# A minibinder at the helical face of an SCP domain

A phenylalanine stands out from a helix of the target, an SCP domain-containing protein from Verrucomicrobiales, amid a mix of acidic, polar and nonpolar side chains. An 84-residue minibinder meets this surface with its second and third helices.

Target sequence: MEDTVKNSQERYKVLTDSLKGNQFEDDESLKGYVGLFSELDSEISWSKGESAFVPAKFNELIALAKPNEDNPDSDVNSLSNLKLVYEKNEAIKSYNEQVNWGTSIYKKLLSEINQRRVALGLIALRIDQELTLASEMHSGDMHFQDFFSHKSFDGSGYAARAKNAGYAGKVYWELLYKLSPEPGEAFKAWWVSDSQRIMMFNKETDSMGVGRVNNYWTVNIGKL

Starting binder: MLSSSEKIAILSILISIIKDLLENDDDDEDEKKKIFNPVFRTFVQLFNDDDDDFGSDGSPESQLENRLFRKLYELLYEFQIKYK

Backbone model:
């Protein structure tokens, strides 16, 4: 079981490295990479018995690589669309690396999520200062008040906390973890849960906040 | 890599700042939040940086740090409730 997960993680890394490092020279090269990505993700899903949620995202990626009659793309090249997504994701990655108010453990957790979002053809999440503040506040509450819940003692949930911290967008999901101060352990716990994994890979979201106090983690994911 | 005495001094200053924000009704809420938000972030950074050493040796200095972190958290929480 661990060998299967490790092999899938290695294939995922190879795919993401290939996408970051390659310029597509023609449509056949582009179709080749999309096909490999789709096969790798399908293998991961089926070998682990995970939900069918993942195939919908790969159908979107495949559609970007193929002309079809239902997509009016006579002006659009699949290669140009993938290049635009790649360039946007590199700009988001650069922004996330350059923020001086985030700690390295926040950036490490964000990178675990974004590497997989990019490999799945999604837009990377941009770290948000206000969502991070809301996430840090909730992790502090859980640690200092000794509880583990999406609901604060005053009855407020993540949407109210994000608004109070000044977040201008909509929070879609909150992820919580309390067993380790290590970002890899928090990611692994959410990754192996079907319902929580889906929260990290929703195509409508563009923002993430993250906070850790002691071993309590809060991640909020939203859209501006 | 702050020394214990440096952490204690910083925590004492942050406590004083939040007490002043709570006691001063003249400033508006948005101006207070401009001060509160970076103070809260500094608190988290200090707490997480000290986490591996926090309470580990039970010394009077470690116990003082613990009390100051808890005191600062209580004030930060009071602010959050008041200006929710």
């Amino acid at each position: 079981m661990e060998d299967t997960v490790k092999n899938s993680q290695e294939r995922y890394k190879v795919l993401t490295d290939s996408l970051k490092g390659n310029q597509f020279e023609d449509d056949e090269s582009l179709k080749g990479y999309v096909g490999l990505f789709s096969e790798l993700d399908s293998e991961i899903s089926w070998s682990k018995g995970e939900s069918a949620f993942v195939p919908a995202k790969f159908n979107e990626l495949i559609a970007l690589a193929k002309p079809n009659e239902d997509n009016p793309d006579s002006d659009v090249n699949s290669l140009s669309n993938l290049k635009l997504v790649y360039e946007k994701n590199e700009a988001i990655k650069s922004y996330n690396e350059q923020v001086n108010w985030g700690t390295s453990i926040y950036k490490k957790l964000l990178s675990e999520i974004n590497q997989r979002r990019v490999a799945l053809g999604l837009i990377a999440l941009r770290i948000d200062q206000e969502l991070t503040l809301a996430s840090e506040m909730h992790s502090g509450d859980m640690h200092f008040q000794d509880f583990f819940s999406h609901k604060s003692f005053d009855g407020s949930g993540y949407a109210a906390r994000a608004k109070n911290a000044g977040y201008a967008g909509k929070v879609y999901w909150e992820l919580l973890y309390k067993l380790s101060p290590e970002p890899g352990e928090a990611f692994k716990a959410w990754w192996v849960s079907d319902s929580q994994r889906i929260m990290m890979f929703n195509k409508e979201t563009d923002s993430m906040g993250v906070g850790r106090v002691n071993n309590y983690w809060t991640v909020n994911i939203g859209k501006l | 890599m702050l020394s214990s005495s440096e952490k204690i001094a910083i925590l004492s200053i942050l406590i004083s700042i939040i007490k002043d924000l709570l006691e001063n009704d003249d400033d508006d809420e948005d101006e207070k939040k401009k001060i509160f938000n970076p103070v809260f972030r500094t608190f988290v950074q200090l707490f997480n940086d000290d986490d591996d050493d926090f309470g580990s040796d039970g010394s009077p200095e470690s116990q003082l740090e613990n009390r100051l972190f808890r005191k600062l958290y209580e004030l930060l929480y009071e602010f959050q409730i008041k200006y929710k």

All structures here are computed, and each outcome reflects a model's assessment of the interface, not a measurement. Residues numbered above 100 belong to the target, including that phenylalanine, Phe144; the rest belong to the binder. Each trial is compared with the baseline, the best design so far.

## Along the Phe144 helix

The first trial puts arginine in place of Gln80, which rests against Met137. Predicted binding is improved, and this becomes the baseline. Arg80 keeps that contact and adds a salt bridge to Asp141, so its length and positive charge probably both help.

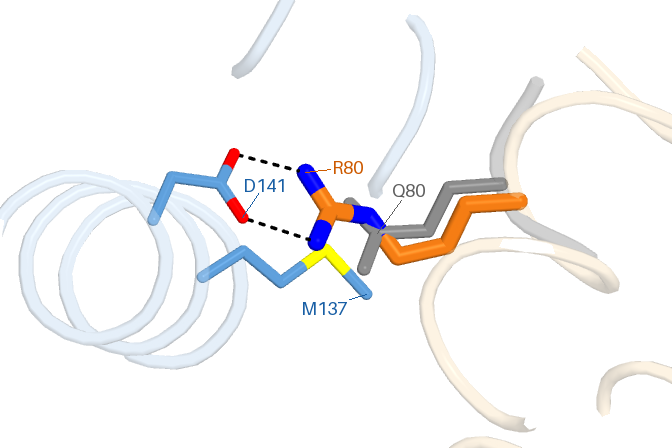
Arginine in place of Gln80 near Met137 and Asp141, with the old side chain gray, the new one orange and target residues blue. Throughout, dashed lines are the polar contacts of just the one model drawn; the discussion ignores those that don't recur across predictions.

Next comes lysine in place of Val44, which packs against Glu136 and Val213. The predicted loss is large, and the model cannot place the binder reliably. Despite the nearby acid, a long, charged side chain may not fit here.

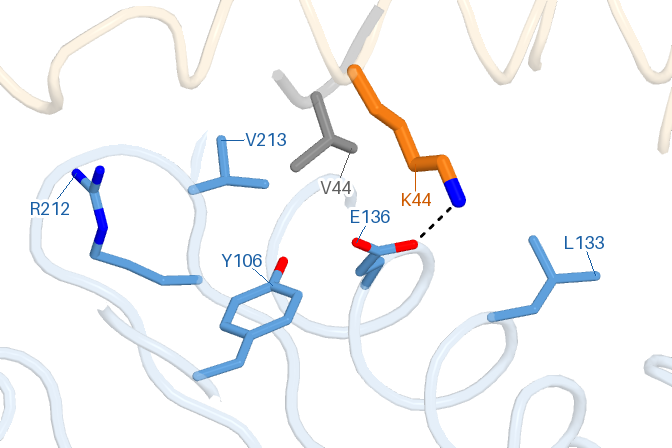
Lysine in place of Val44, with Tyr106, Leu133, Glu136, Arg212 and Val213.

Leucine in place of Phe43 removes a ring that lies against Phe144. The variant is predicted to bind worse. Leu43 makes no consistent target contact, and although Phe69 now meets Phe144, several other contacts disappear. Leucine probably lacks the ring's reach.

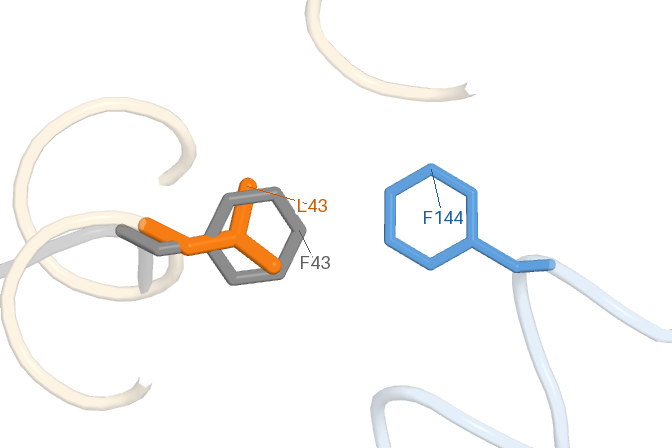
Leucine in place of Phe43, beside Phe144.

One trial combines threonine in place of Phe40 with leucine in place of both Arg70 and Arg80. Phe40 covers Leu133, Glu136 and Met137, Arg70 hydrogen-bonds to the Phe144 backbone, and Arg80 pairs with Asp141. Predicted binding is sharply reduced, with no dependable pose. Lost packing and lost polar bonds could each contribute.

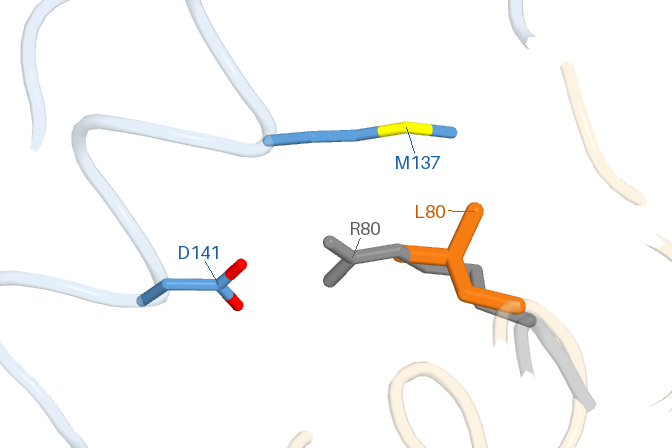
Leucine in place of Arg80, overlaid on the baseline's pose, with Met137 and Asp141.

Two of those positions change again, with tyrosine in place of Phe40 and lysine in place of Arg70, alongside serine in place of Asp28, a loop residue without regular target contact. The result is a predicted gain, and all three mutations enter the baseline. Tyr40 retains the same three partners, Lys70 only grazes Phe144, Ser28 stays clear, and Phe36 loosens from Met137. These contacts neither explain the gain nor single out a mutation.

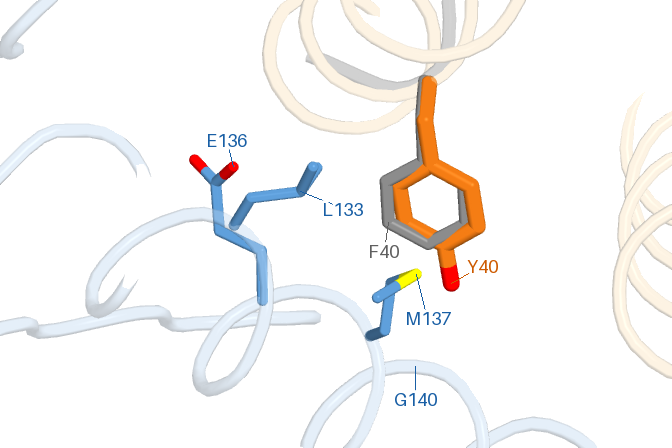
Tyrosine in place of Phe40, with Leu133, Glu136, Met137 and Gly140.

## The Arg212 strand, Asp141 and the binder's loops

The next variant has tyrosine in place of Lys33, glutamate in place of Asn37 and tyrosine in place of Asn48. Lys33 brushes Asn164, Asn37 touches Leu133, and Asn48 packs on Arg212 while hydrogen-bonding to the backbones of Arg212 and Asn214. It is a much poorer predicted binder. Tyr33 finds no partner and Glu37 stays on Leu133. Tyr48 reaches Thr103, Ile105 and Tyr106 but gives up the backbone bonds, a possible cause.

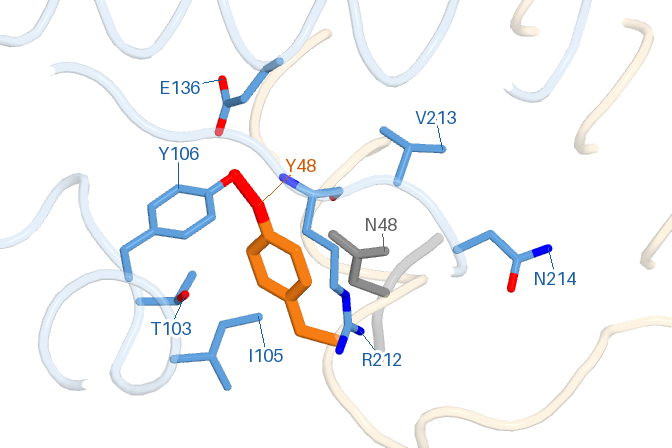
Tyrosine in place of Asn48, with Thr103, Ile105, Tyr106 and Arg212 to Asn214.

Lysine in place of Arg41, phenylalanine in place of Tyr73 and histidine in place of Arg80 are tried together. In this baseline Arg41 touches Gln129, Tyr73 packs on Phe144 and hydrogen-bonds to Asp141 and Gln145, and Arg80 holds its salt bridge. The set is predicted to be very damaging, and the binder's placement becomes uncertain. Removing both the tyrosine hydroxyl and the arginine may leave Asp141 poorly paired.

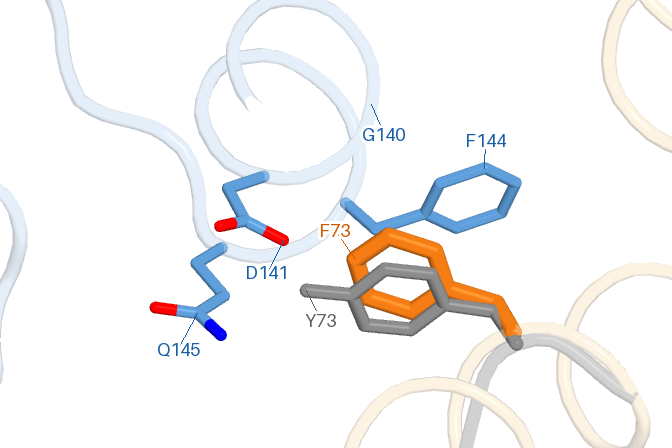
Phenylalanine in place of Tyr73, overlaid on the baseline's pose, with Gly140, Asp141, Phe144 and Gln145.

Glutamate in place of Asp26 alters a loop residue that makes no lasting target contact. Predicted binding is essentially unchanged, and the baseline stands. Glu26 also stays clear and keeps the charge, which probably explains the tolerance.

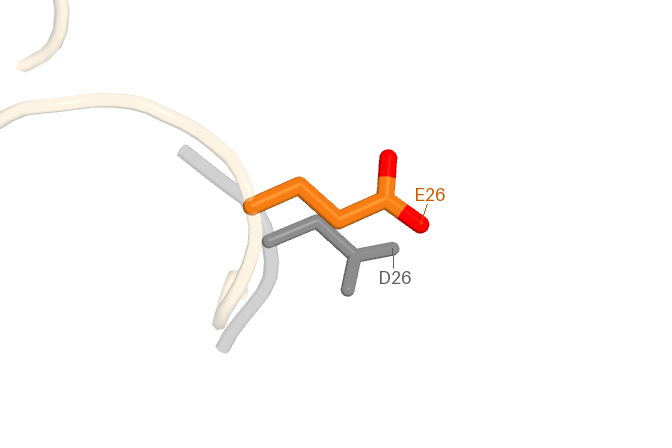
Glutamate in place of Asp26, with no target residue close enough to draw.

## Phe144 and its surroundings

Isoleucine in place of Phe43 again changes a partner of Phe144. The design is predicted to bind far worse. Like leucine, isoleucine fails to hold the contact, suggesting that hydrophobicity alone is insufficient here.

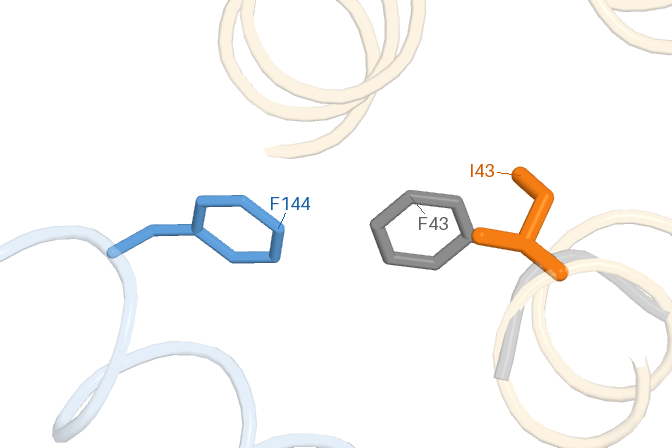
Isoleucine in place of Phe43, beside Phe144.

Three positions without stable target contacts change at once: alanine in place of Thr42, valine in place of Gly55 and isoleucine in place of Leu76. A large predicted loss follows. The new residues also miss the target, and the small shifts elsewhere offer no clear explanation. The binder's own packing or loop shape may be disturbed.

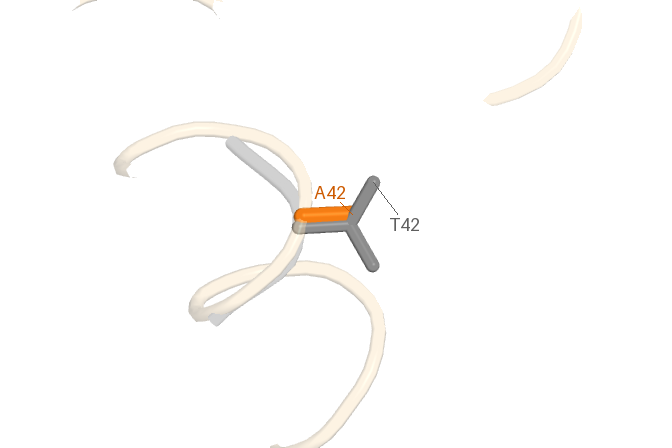
Alanine in place of Thr42, with no target residue close enough to draw.

Another trial uses threonine in place of Arg41, histidine in place of Phe43 and leucine in place of Phe47. The first two original residues touch Gln129 and Phe144 respectively, while Phe47 spans His143, Phe144, Val213 and Asn214. Predicted binding is reduced. Thr41 only skims the target, His43 remains on Phe144, and Leu47 keeps Phe144 alone. No individual cause can be assigned.

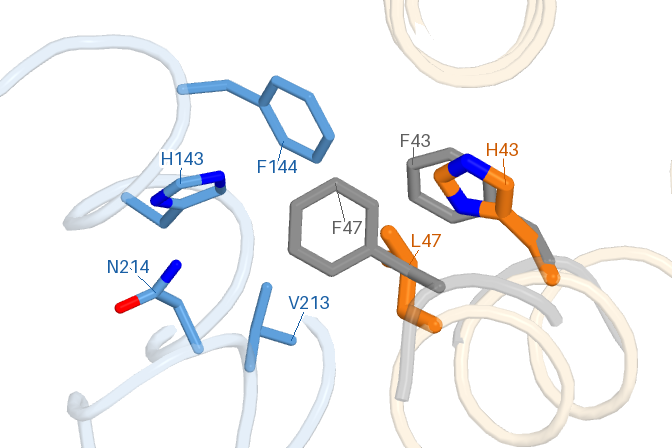
Leucine in place of Phe47 and histidine in place of Phe43, with His143, Phe144, Val213 and Asn214.

Methionine in place of Val44 comes with isoleucine in place of Phe69 and tryptophan in place of Tyr77. Val44 sits on Glu136 and Val213, Phe69 grazes Phe144, and Tyr77 meets Gln145. This is a far poorer predicted binder. Met44 keeps its partners, Ile69 packs on Phe144 and Trp77 switches to Asp141, while Asn48 loses its bond to the Arg212 backbone. Added bulk may displace the helices.

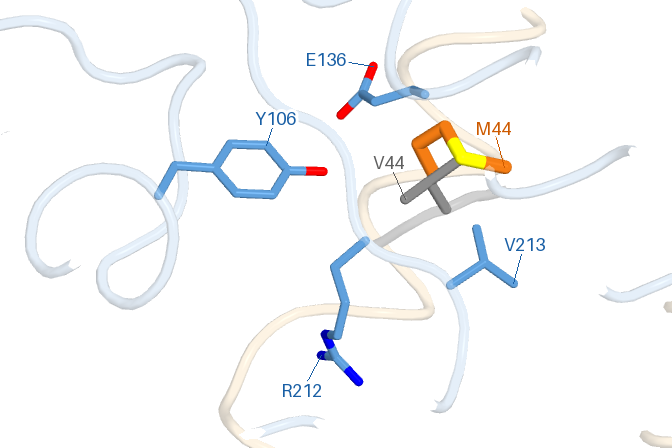
Methionine in place of Val44, with Tyr106, Glu136, Arg212 and Val213.

A single mutation, leucine in place of Tyr77, changes the ring lying against Gln145. It is predicted to be damaging. Leu77 scarcely reaches Gln145, so the shorter side chain probably covers this polar edge less well.

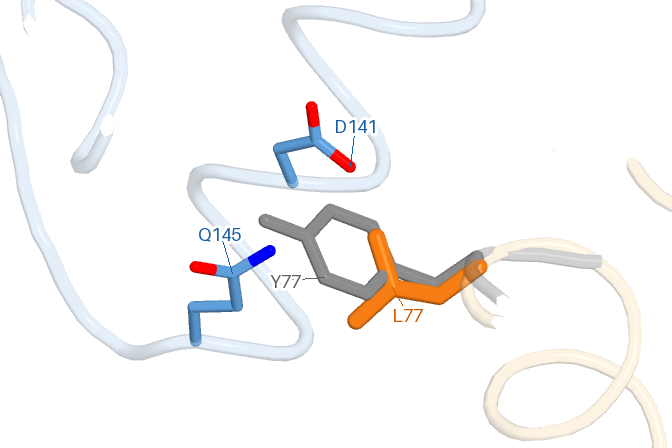
Leucine in place of Tyr77, with Asp141 and Gln145.

Valine in place of Phe47 shrinks the residue spanning His143, Phe144, Val213 and Asn214. It is predicted to be tolerated, with no clear difference, so Phe47 stays. Val47 touches only Phe144, and Asn48 gains a hydrogen bond to Arg212. That bond may compensate, or the ring's wider contacts may add little.

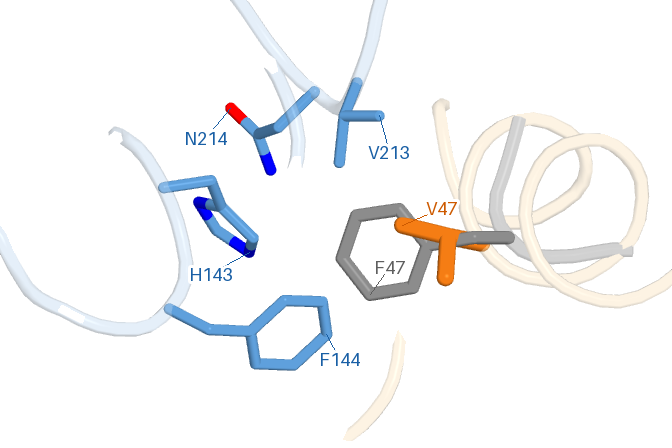
Valine in place of Phe47, with His143, Phe144, Val213 and Asn214.

## Across the site, from Trp101 to Asn164

Leucine in place of Tyr40, methionine in place of Gln45 and leucine in place of Ile81 form the next trial. Tyr40 covers Leu133, Glu136 and Met137, Gln45 brushes Trp101 and Thr103, and Ile81 has no regular partner. Predicted binding is greatly reduced. Leu40 loses Glu136, Met45 drifts from the target, and Leu81 just reaches Asp154. The missing ring is a plausible but unseparated cause.

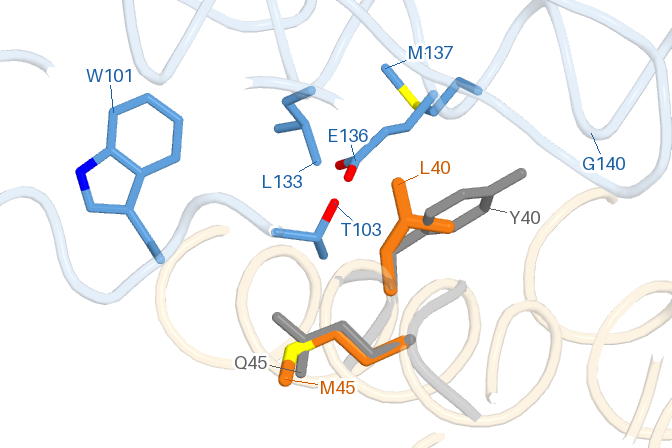
Leucine in place of Tyr40 and methionine in place of Gln45, with Trp101, Thr103, Leu133, Glu136, Met137 and Gly140.

Tyrosine in place of Asn48 now appears alone, replacing the amide bonded to the Arg212 and Asn214 backbones. The variant is predicted to bind much worse. Tyr48 packs on Thr103 and Ile105, which apparently cannot make up for those bonds. This mutation could therefore account for the earlier loss with Tyr33 and Glu37.

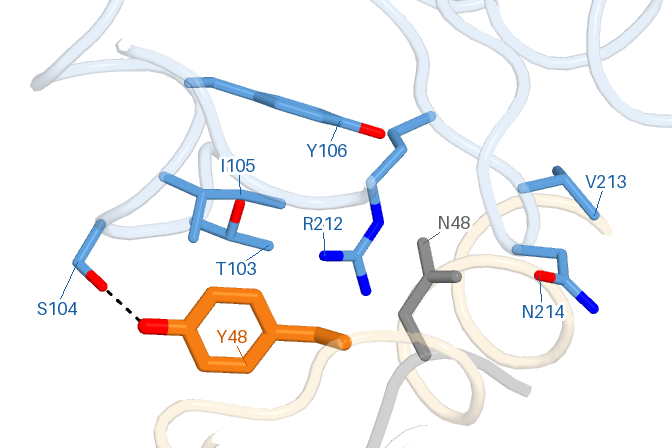
Tyrosine in place of Asn48, with Thr103 to Tyr106 and Arg212 to Asn214.

Tryptophan in place of Phe43 offers Phe144 a larger ring. The predicted loss is large, although Trp43 touches both Phe144 and Val213. Since leucine and isoleucine also fare poorly, the position seems to need phenylalanine's particular size and shape.

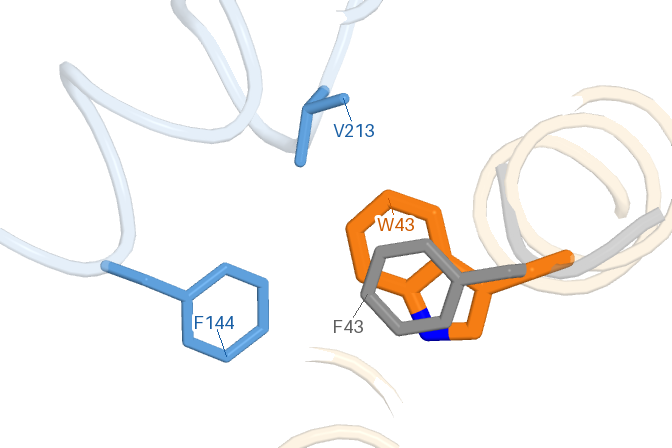
Tryptophan in place of Phe43, with Phe144 and Val213.

Alanine in place of Lys33, leucine in place of Phe36 and lysine in place of Arg80 change light contacts with Asn164 and Met137, along with the residue linking Met137 and Asp141. Together they are predicted to be very damaging. Ala33 and Leu36 fall out of contact, while Lys80 keeps the salt bridge but leaves Met137. Charge alone may not replace arginine, though the other mutations could be responsible.

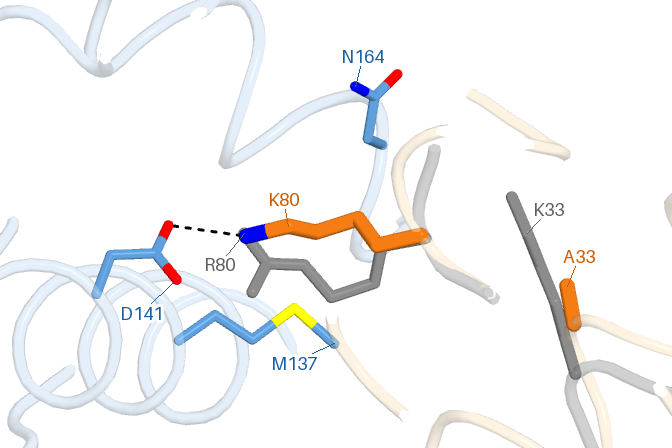
Lysine in place of Arg80 and alanine in place of Lys33, with Met137, Asp141 and Asn164.

## The whole interface

The best design carries Ser28, Tyr40, Lys70 and Arg80. It is predicted to bind far better than the starting binder, and its interface is modelled with confidence.

Final binder: MLSSSEKIAILSILISIIKDLLENDDDSEDEKKKIFNPVYRTFVQLFNDDDDDFGSDGSPESQLENRLFKKLYELLYEFRIKYK

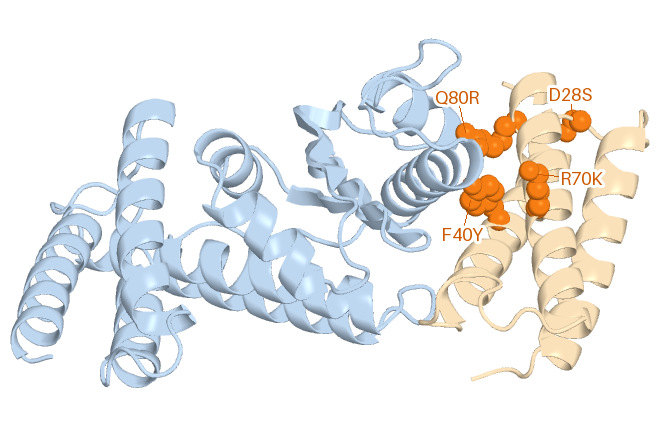
The final complex, with the target pale blue, the binder pale orange and side chains that differ from the start as orange spheres.

The predictions favor phenylalanine at binder position 43 against Phe144, a small amide at 48 for the Arg212 and Asn214 backbones, tyrosine at 77 beside Gln145, and arginine at 80 to cover Met137 and pair with Asp141. Compact valine suits position 44, while 47 accepts either phenylalanine or valine. With support only from combined mutations, they also favor an aromatic ring at 40 over Leu133 and Met137, and tyrosine at 73 bonding to Asp141 and Gln145.

They argue against aliphatic or oversized residues at 43, lysine at 44, tyrosine at 48 and leucine at 77. Extra contacts do not guarantee a predicted gain, and positions away from the target are not automatically safe to change.